Reshaping a Minibinder Against Fimbria A Protein

The surface of Fimbria A protein that this binder covers is a stretch of beta strands bordered by loops, with exposed nonpolar side chains lying among polar groups and open backbone. The binder, a helical protein of 94 residues, lays its first two helices across it. All structures and outcomes here are computer predictions, and none has been measured.

The target sequence is: MKISKIASAVVLTMGVASFAAQADQGSGKVTFWGSIIDAPCSIKNGYGDQRIELGQISNTLLDNGGISTPRPFNIELENCSFEKDASGNPLYNTVTVTFAGGNVPNDMSMLAITGQAAGAGVRIQDTSGQPVTLLVPTSGRILGIGDNSLKFAAYLEKIASVTNVTPGDFEAVTNFTLAYQ

The starting binder sequence is: GFPPFKKRQILETLEMIFEALDYLENHPEEQVGDFEEYKKAIKALLKTVRELLKEAKEKGDPDYEELLKKFKEVEKFFEKLKKLFKKEIKKLAQ

The predicted pose of the binder on its target:
């Protein structure tokens, strides 16, 4: 019985080891995480912390009073659900957004930038086409059941008191807070 | 009862006001020209929080006293900044 059982064990062991080395025998961890919240809507994954590329913008465009191309960004709300009052009307189905951050001196609607560039700031516009004012809630948006998209756009503009912007990389940061009514 | 997301709204709004006041405290000369707009905006946000606190009290929320304490801390900080910027405005008149 030269081998049938021992050779089978050896072959299976060698075969498994060989295929394990070629077949990604690594091990790892997958972590599932989140939170359960008490709110009419959830912010969709990735929309609570966004990075929006404004692109490369000519200093000559800005110096001559132009603006960069407005870039859309959304706050995506999902799984919106509303309790009803005694008359059957939905409760808390209107949302406002308040943006905050450091402003350009003398302009509460322009976010200050950091980085190598200087002499410009970032404006956020809502669906009315008007720049939002930092710390001032937007007009209320009526929400539907399910998914809702709060639409904004951002663009770069020269600071009014500056004659020529300084070229370079830049970043502006804003935080937002939702309020339901 | 008083909805938990409204308690979260109180806390988040107070945090936003606190961070705005902290920014002003660290940039007094740069932001002196903006202080009247900041003051108007912060007063409106504080009014909203006060209305939510009134609802929390009327509905007997057990966290009302803690929320009220945080609100008063932010109001005290706001009064501090009003005094600071009154001095900064006088500096510009010279």
């Amino acid at each position: 019985m030269k081998i049938s059982k021992i050779a089978s064990a050896v072959v299976l062991t060698m075969g498994v080891a060989s295929f394990a080395a070629q077949a990604d025998q690594g091990s790892g961890k997958v972590t599932f995480w989140g939170s359960i919240i008490d709110a009419p809507c959830s912010i969709k994954n990735g929309y609570g912390d966004q990075r929006i590329e404004l692109g490369q913008i000519s200093n000559t465009l800005l110096d001559n009073g132009g603006i960069s191309t407005p870039r859309p960004f959304n706050i995506e709300l999902e799984n919106c659900s509303f309790e009803k009052d005694a008359s059957g009307n939905p409760l808390y189905n209107t949302v406002t957004v308040t943006f905050a951050g450091g402003n350009v001196p003398n302009d509460m609607s322009m976010l200050a930038i950091t980085g190598q560039a200087a002499g410009a700031g970032v404006r956020i516009q809502d669906t009315s086409g008007q720049p939002v004012t930092l710390l001032v809630p937007t007009s209320g948006r009526i929400l539907g059941i399910g998914d809702n998209s709060l639409k904004f756009a951002a663009y770069l503009e020269k600071i009014a008191s500056v004659t020529n912007v300084t070229p370079g990389d830049f970043e502006a940061v804003t935080n937002f807070t939702l309020a339901y009514q | 009862g008083f909805p938990p997301f409204k308690k979260r709204q109180i806390l988040e709004t107070l945090e936003m006001i606190f961070e705005a006041l902290d920014y002003l405290e660290n940039h007094p000369e740069e932001q002196v020209g903006d202080f009247e707009e900041y003051k108007k905006a912060i007063k409106a946000l504080l009014k909203t929080v006060r209305e939510l606190l009134k609802e929390a009290k009327e509905k007997g929320d057990p966290d009302y006293e803690e929320l009220l304490k945080k609100f008063k801390e932010v109001e005290k900080f706001f009064e501090k900044l009003k005094k600071l910027f009154k001095k900064e405005i006088k500096k510009l008149a010279q």

At the outset, the binder's first helix reaches the target's Asp38, Pro40 and Tyr92 at one end, crosses the strands at Ala179, Thr98 and Ala100, and meets Leu135 and Gly102. The second helix lies along the target loop from Asn103 to Met108. Each candidate mutates the running best, initially the starting design, and is compared with it.

The first candidate changes glutamine 9 to glutamate and tyrosine 38 to leucine, and the model expects binding to fall sharply. Binder residue 9 touches the target's Ala179 in either form. The binder's Tyr38, however, hydrogen bonds to target Asn103 and lies against Met108 and Leu135, whereas leucine keeps only Met108. The loss of a long, polar-tipped side chain is a plausible cause, though this pair alone cannot establish it.

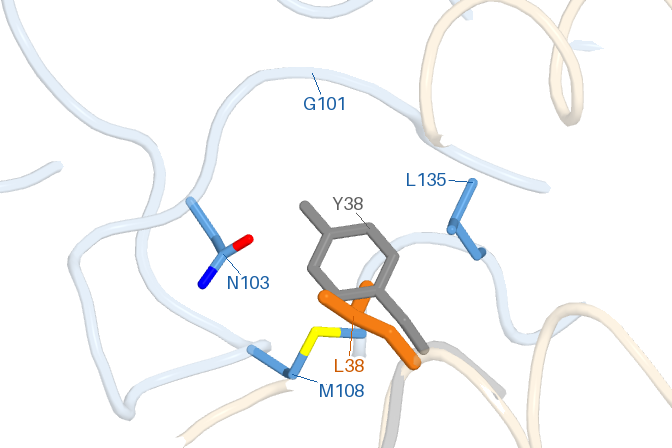
Tyrosine 38 to leucine near target Asn103, Met108 and Leu135, with the old side chain gray, the new one orange and target residues blue. Dashes in these pictures mark polar contacts in a single prediction; some don't hold up in repeat predictions, and the text doesn't count them.

In the variant with glutamate 12 to glutamine and glutamate 30 to phenylalanine, the predicted interaction is weakened. Both binder glutamates only graze the target. Gln12 settles against target Thr177, Phe30 meets Asn103 and Pro105, and the binder's Tyr23 gains a hydrogen bond to the Asn103 backbone. These added contacts do not explain the decline.

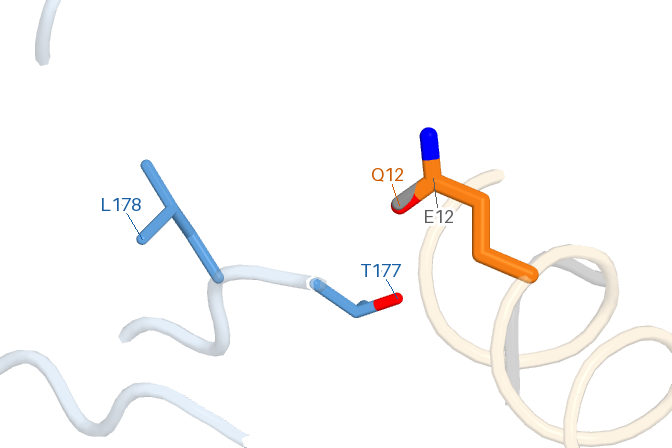
Glutamate 12 to glutamine, beside target Thr177 and Leu178.

With glutamate 19 to asparagine and tyrosine 23 to lysine, predicted affinity is compromised. Binder residue 19 loses its faint contact with target Asn175, Lys23 still meets target Gly102, and the binder's Ala20 slips off target Leu135. A flat ring may cover the exposed backbone of a glycine better than a flexible lysine does, but either mutation could be responsible.

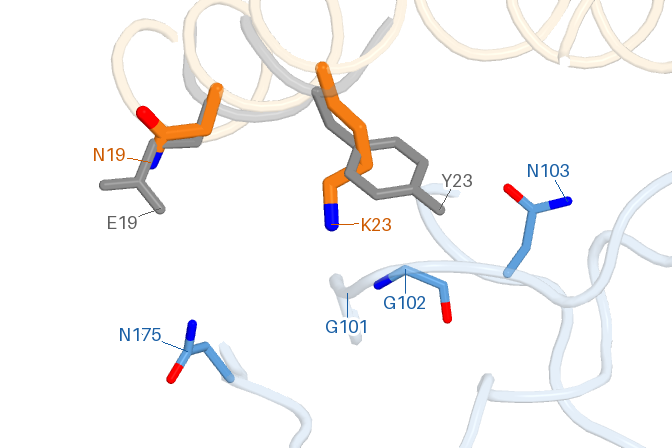
Tyrosine 23 to lysine and glutamate 19 to asparagine, with target Gly102, Asn103 and Asn175.

For glutamine 9 to glutamate alone, the model expects binding to hold about level, and the mutation is not kept. The contact with target Ala179 survives, while the binder's Phe5 gains contact with target Asp38 and its Lys6 bonds to the backbone of target Tyr180. Since glutamate is tolerated here, leucine 38 is the likely source of the first candidate's large loss.

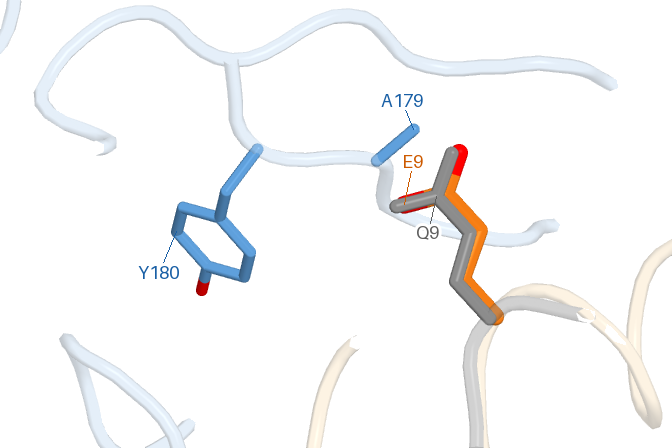
Glutamine 9 to glutamate, beside target Ala179 and Tyr180.

In the variant with phenylalanine 5 to tyrosine and tyrosine 23 to glutamate, the modelled interaction is greatly weakened. The binder's Phe5 nestles among target Pro40, Tyr92 and Tyr180. Tyrosine gains Ala39 and a backbone hydrogen bond with target Asp38, but gives up Tyr180, and Glu23 hardly reaches target Gly102. Both candidates that remove the ring at 23 fare worse, which suggests it is useful, although neither tests it alone.

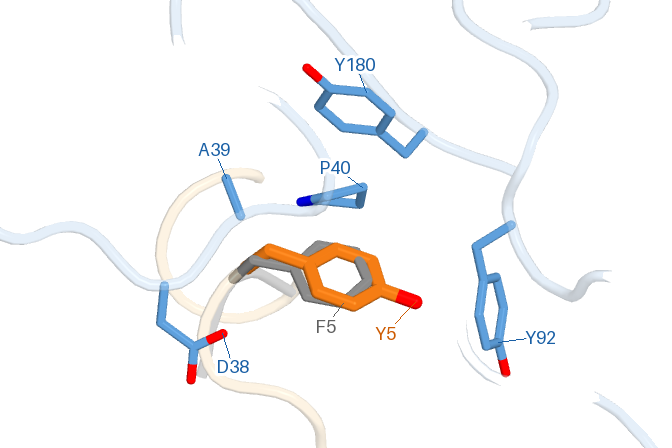
Phenylalanine 5 to tyrosine, among target Asp38, Pro40, Tyr92 and Tyr180.

Predicted affinity improves with proline 4 to asparagine, and this candidate becomes the running best. Proline, at the start of the first helix, simply rests against target Asp38. After the mutation, the backbones of binder residues 4 and 5 both hydrogen bond to that aspartate, and the binder's Met16 also reaches target Phe176. Proline has no backbone NH to donate, and the free NH groups at the start of a helix are natural partners for a carboxylate. The gain may therefore owe more to removing proline than to asparagine itself.

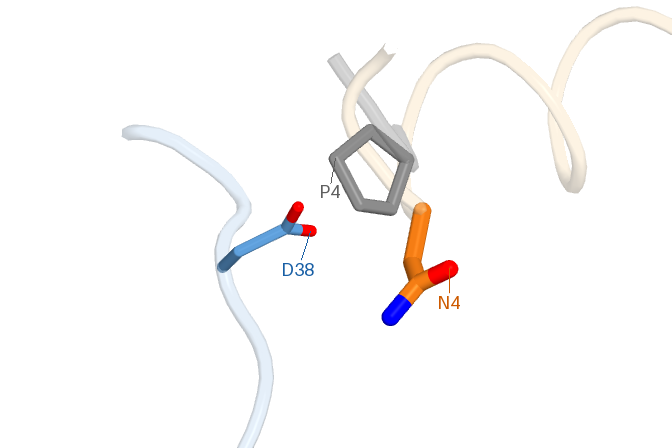
Proline 4 to asparagine, next to target Asp38.

For alanine 20 to asparagine, the model expects binding to fall. Both side chains touch target Leu135, but the binder's Met16 loses its contact with Phe176. A larger, polar amide probably sits poorly against a leucine, which offers no side-chain hydrogen bond to replace those made with water.

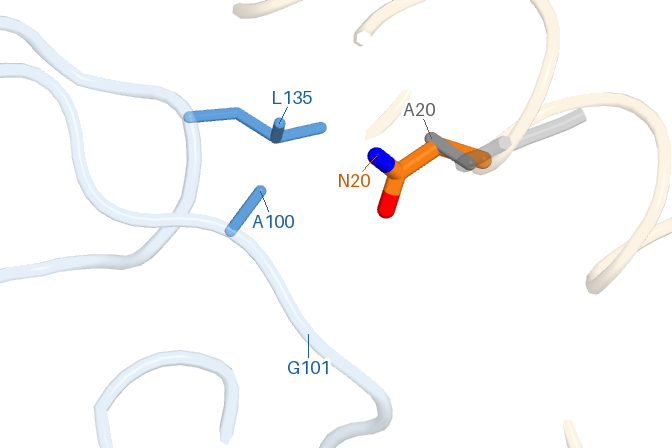
Alanine 20 to asparagine, near target Ala100, Gly101 and Leu135.

In the variant with tyrosine 38 to valine and alanine 41 to valine, the predicted interaction is severely weakened. The model cannot place this binder reliably, so there are no new contacts to read. Valine cannot supply the hydrogen bond from binder Tyr38 to target Asn103, and it may crowd target Leu135 where Ala41 fits. Its branched side chain is also less favorable in a helix. These possible costs cannot be separated.

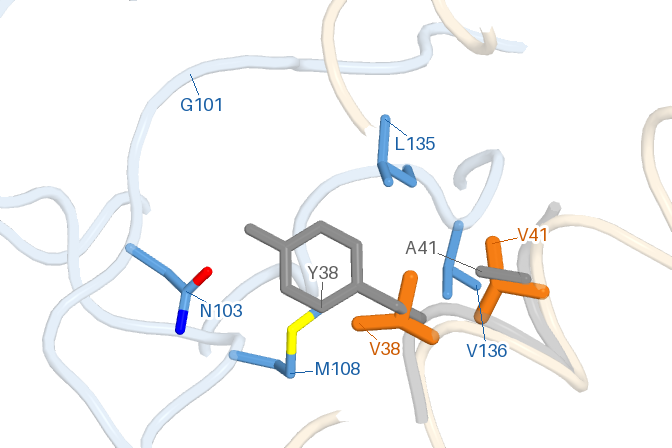
Tyrosine 38 to valine and alanine 41 to valine, with target Asn103, Met108 and Leu135.

Changing glutamate 37 to arginine lowers the predicted affinity. Either side chain lies against target Met108, so the contacts leave the result unexplained. The reversal of charge may matter, but no lost salt bridge is seen.

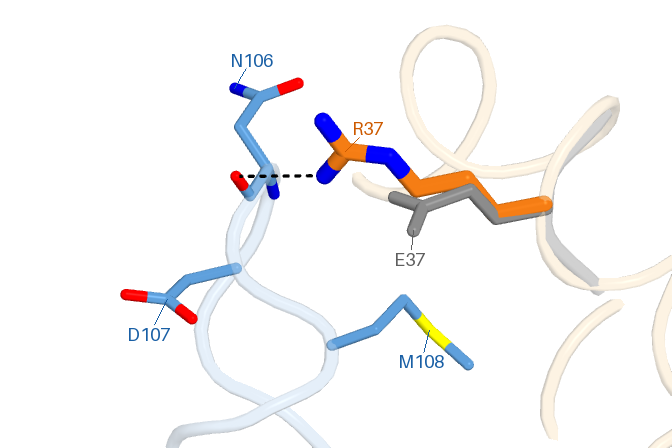
Glutamate 37 to arginine, beside target Asn106, Asp107 and Met108.

For glutamate 12 to serine together with tyrosine 38 to serine, the model expects weaker binding. Ser12 only brushes target Thr177, which the glutamate touches in the running best. Ser38 retains just a marginal contact with target Met108, losing Leu135 and the bond to Asn103, and the binder's Gln31 also loses a hydrogen bond to Asn103. Serine has a hydroxyl, as tyrosine does, but seems too short to deliver it to the loop.

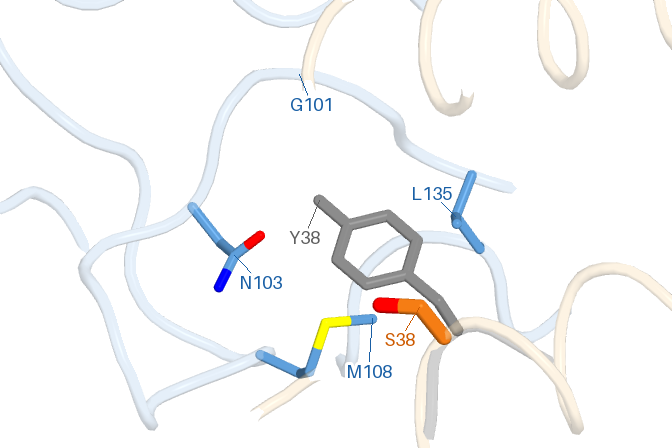
Tyrosine 38 to serine, with target Asn103, Met108 and Leu135.

In the variant with alanine 20 to proline and glutamate 37 to arginine, the computed interaction is far weaker, and no dependable bound arrangement emerges. Arginine 37 is already unfavorable alone, but the deeper loss suggests further harm from proline. Within a helix, proline breaks the backbone hydrogen bonding, and here it would do so just where the binder meets target Leu135.

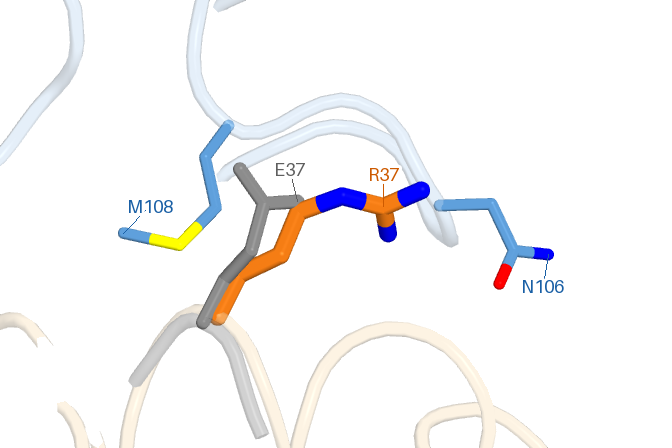
Glutamate 37 to arginine, near target Asn106 and Met108.

Predicted affinity is essentially unaltered by lysine 86 to alanine, which is not kept. This position, on the binder's third helix, has no lasting contact with the target in either form. The binder's Met16 again loses target Phe176, so that contact by itself seems to count for little.

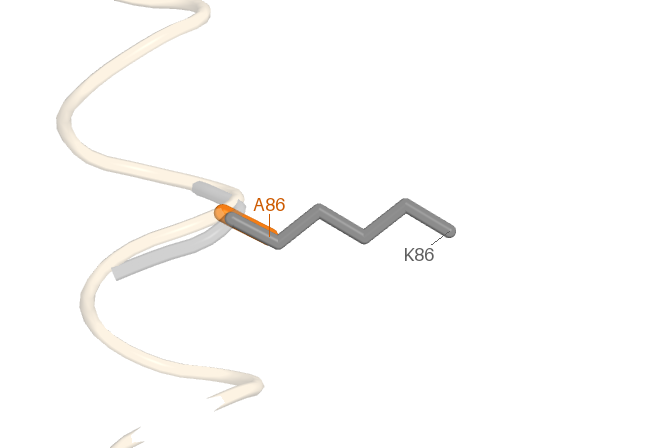
Lysine 86 to alanine, with no target residue close enough to be drawn.

For aspartate 34 to glutamine, the model expects binding to drop. The binder's Asp34 hydrogen bonds to target Asn103 and to the backbone of Asn106, and touches Pro105. The longer glutamine reaches further along the loop, bonding to the backbone of Asn106, Asp107 and Met108, but leaves Asn103 behind. A short carboxylate bridging the two asparagines appears to be worth more than these new bonds.

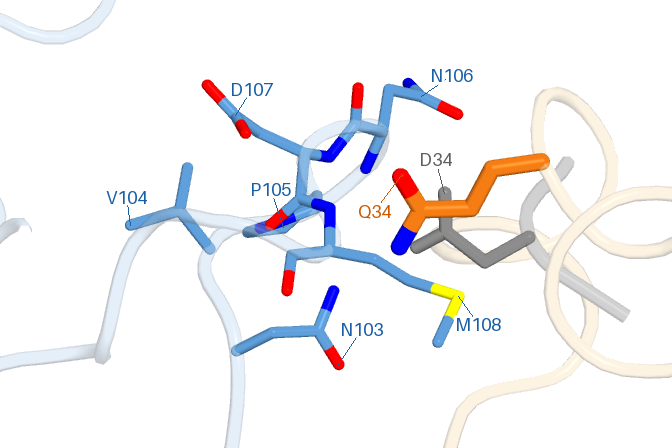
Aspartate 34 to glutamine, along the target loop from Asn103 to Met108.

In the variant with glutamate 12 to asparagine and tyrosine 38 to lysine, the predicted interaction is strengthened, and both mutations enter the running best. Asn12 has only a slight contact with target Thr177. Lys38 gives up target Leu135 but keeps Met108 and the hydrogen bond to Asn103, as its long hydrocarbon stem and terminal amine allow. Elsewhere, the binder's Gln9 bonds to the backbone of target Tyr180 and its Leu45 gains contact with Pro137, while its Gln31 loses a bond to the Asn103 backbone. Lysine is the only replacement tried at 38 that is seen to retain the Asn103 bond, suggesting that reach and a donor matter more than a ring. Still, neither mutation can claim the gain alone.

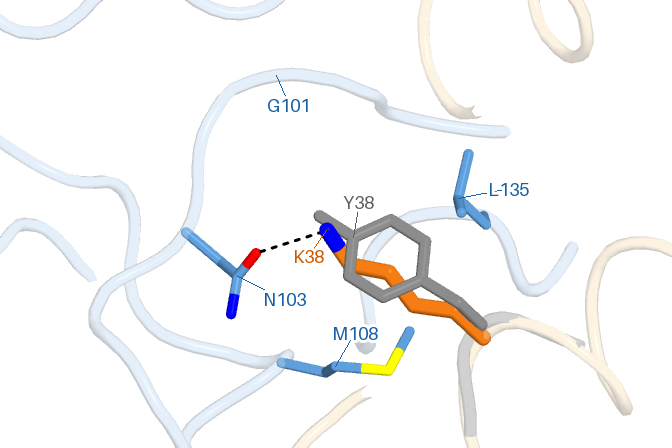
Tyrosine 38 to lysine, with target Asn103, Met108 and Leu135.

Arginine 50 to lysine leaves predicted affinity about where it is, and the running best stands. Neither side chain, on the binder's second helix, engages the target steadily, and the positive charge is conserved.

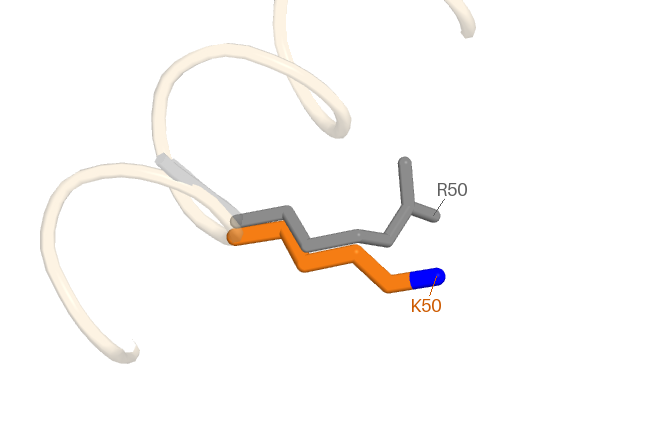
Arginine 50 to lysine, with no target residue near enough to be shown.

For glutamine 9 to glutamate with aspartate 34 to valine, the model expects binding to decline. Glu9 keeps target Ala179 but loses the glutamine's bond to the Tyr180 backbone. Val34 touches target Asn106, Asp107 and Met108, yet its side chain cannot form the aspartate's hydrogen bonds. New target contacts from the binder's Tyr23, Glu30 and Lys38 do not compensate. The result agrees with a need for aspartate at 34, although glutamate 9, neutral earlier, may cost something now that it removes a bond.

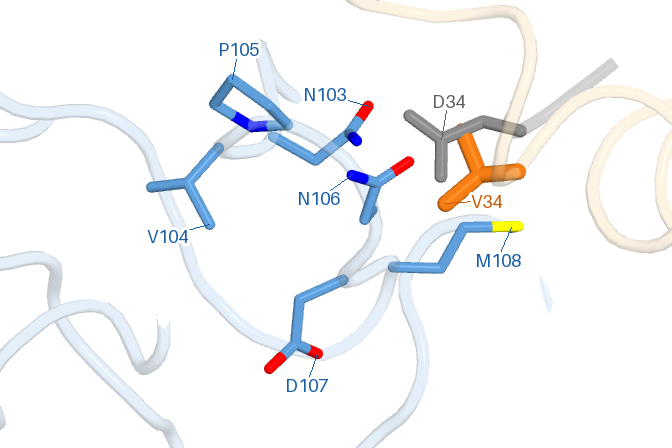
Aspartate 34 to valine, along the target loop from Asn103 to Met108.

The best design overall carries proline 4 to asparagine, glutamate 12 to asparagine and tyrosine 38 to lysine. It is predicted to bind better than the starting design, and its interface is modelled with confidence.

Its sequence is: GFPNFKKRQILNTLEMIFEALDYLENHPEEQVGDFEEKKKAIKALLKTVRELLKEAKEKGDPDYEELLKKFKEVEKFFEKLKKLFKKEIKKLAQ

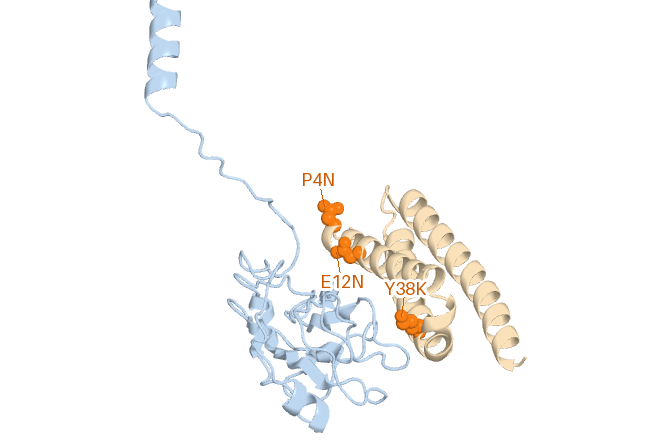
The final complex, with the target pale blue, the binder pale orange and the side chains that differ from the start as orange spheres.

The predictions favor a binder with polar anchors on either side of a nonpolar center. At the start of the first helix, positions 4 and 5 should offer free backbone NH groups to target Asp38, with the ring of Phe5 among target Pro40, Tyr92 and Tyr180. In the center, the binder's Met16 covers target Thr98, Ala100 and Leu135, while its small Ala20 and Ala41, with Leu45, surround that leucine. Tyr23 over target Gly102 also seems worth keeping. At the target's Asn103 loop, the model prefers aspartate at binder position 34, glutamate over arginine at 37, and a long hydrogen bond donor, lysine or tyrosine, at 38.

The predictions argue against proline at 4 or 20, a polar amide at 20, and short or purely nonpolar side chains at 38. Changes at 50 and 86, away from the target, make little difference, and added contacts are no assurance of stronger predicted binding, especially when they come at the price of a hydrogen bond to target Asn103.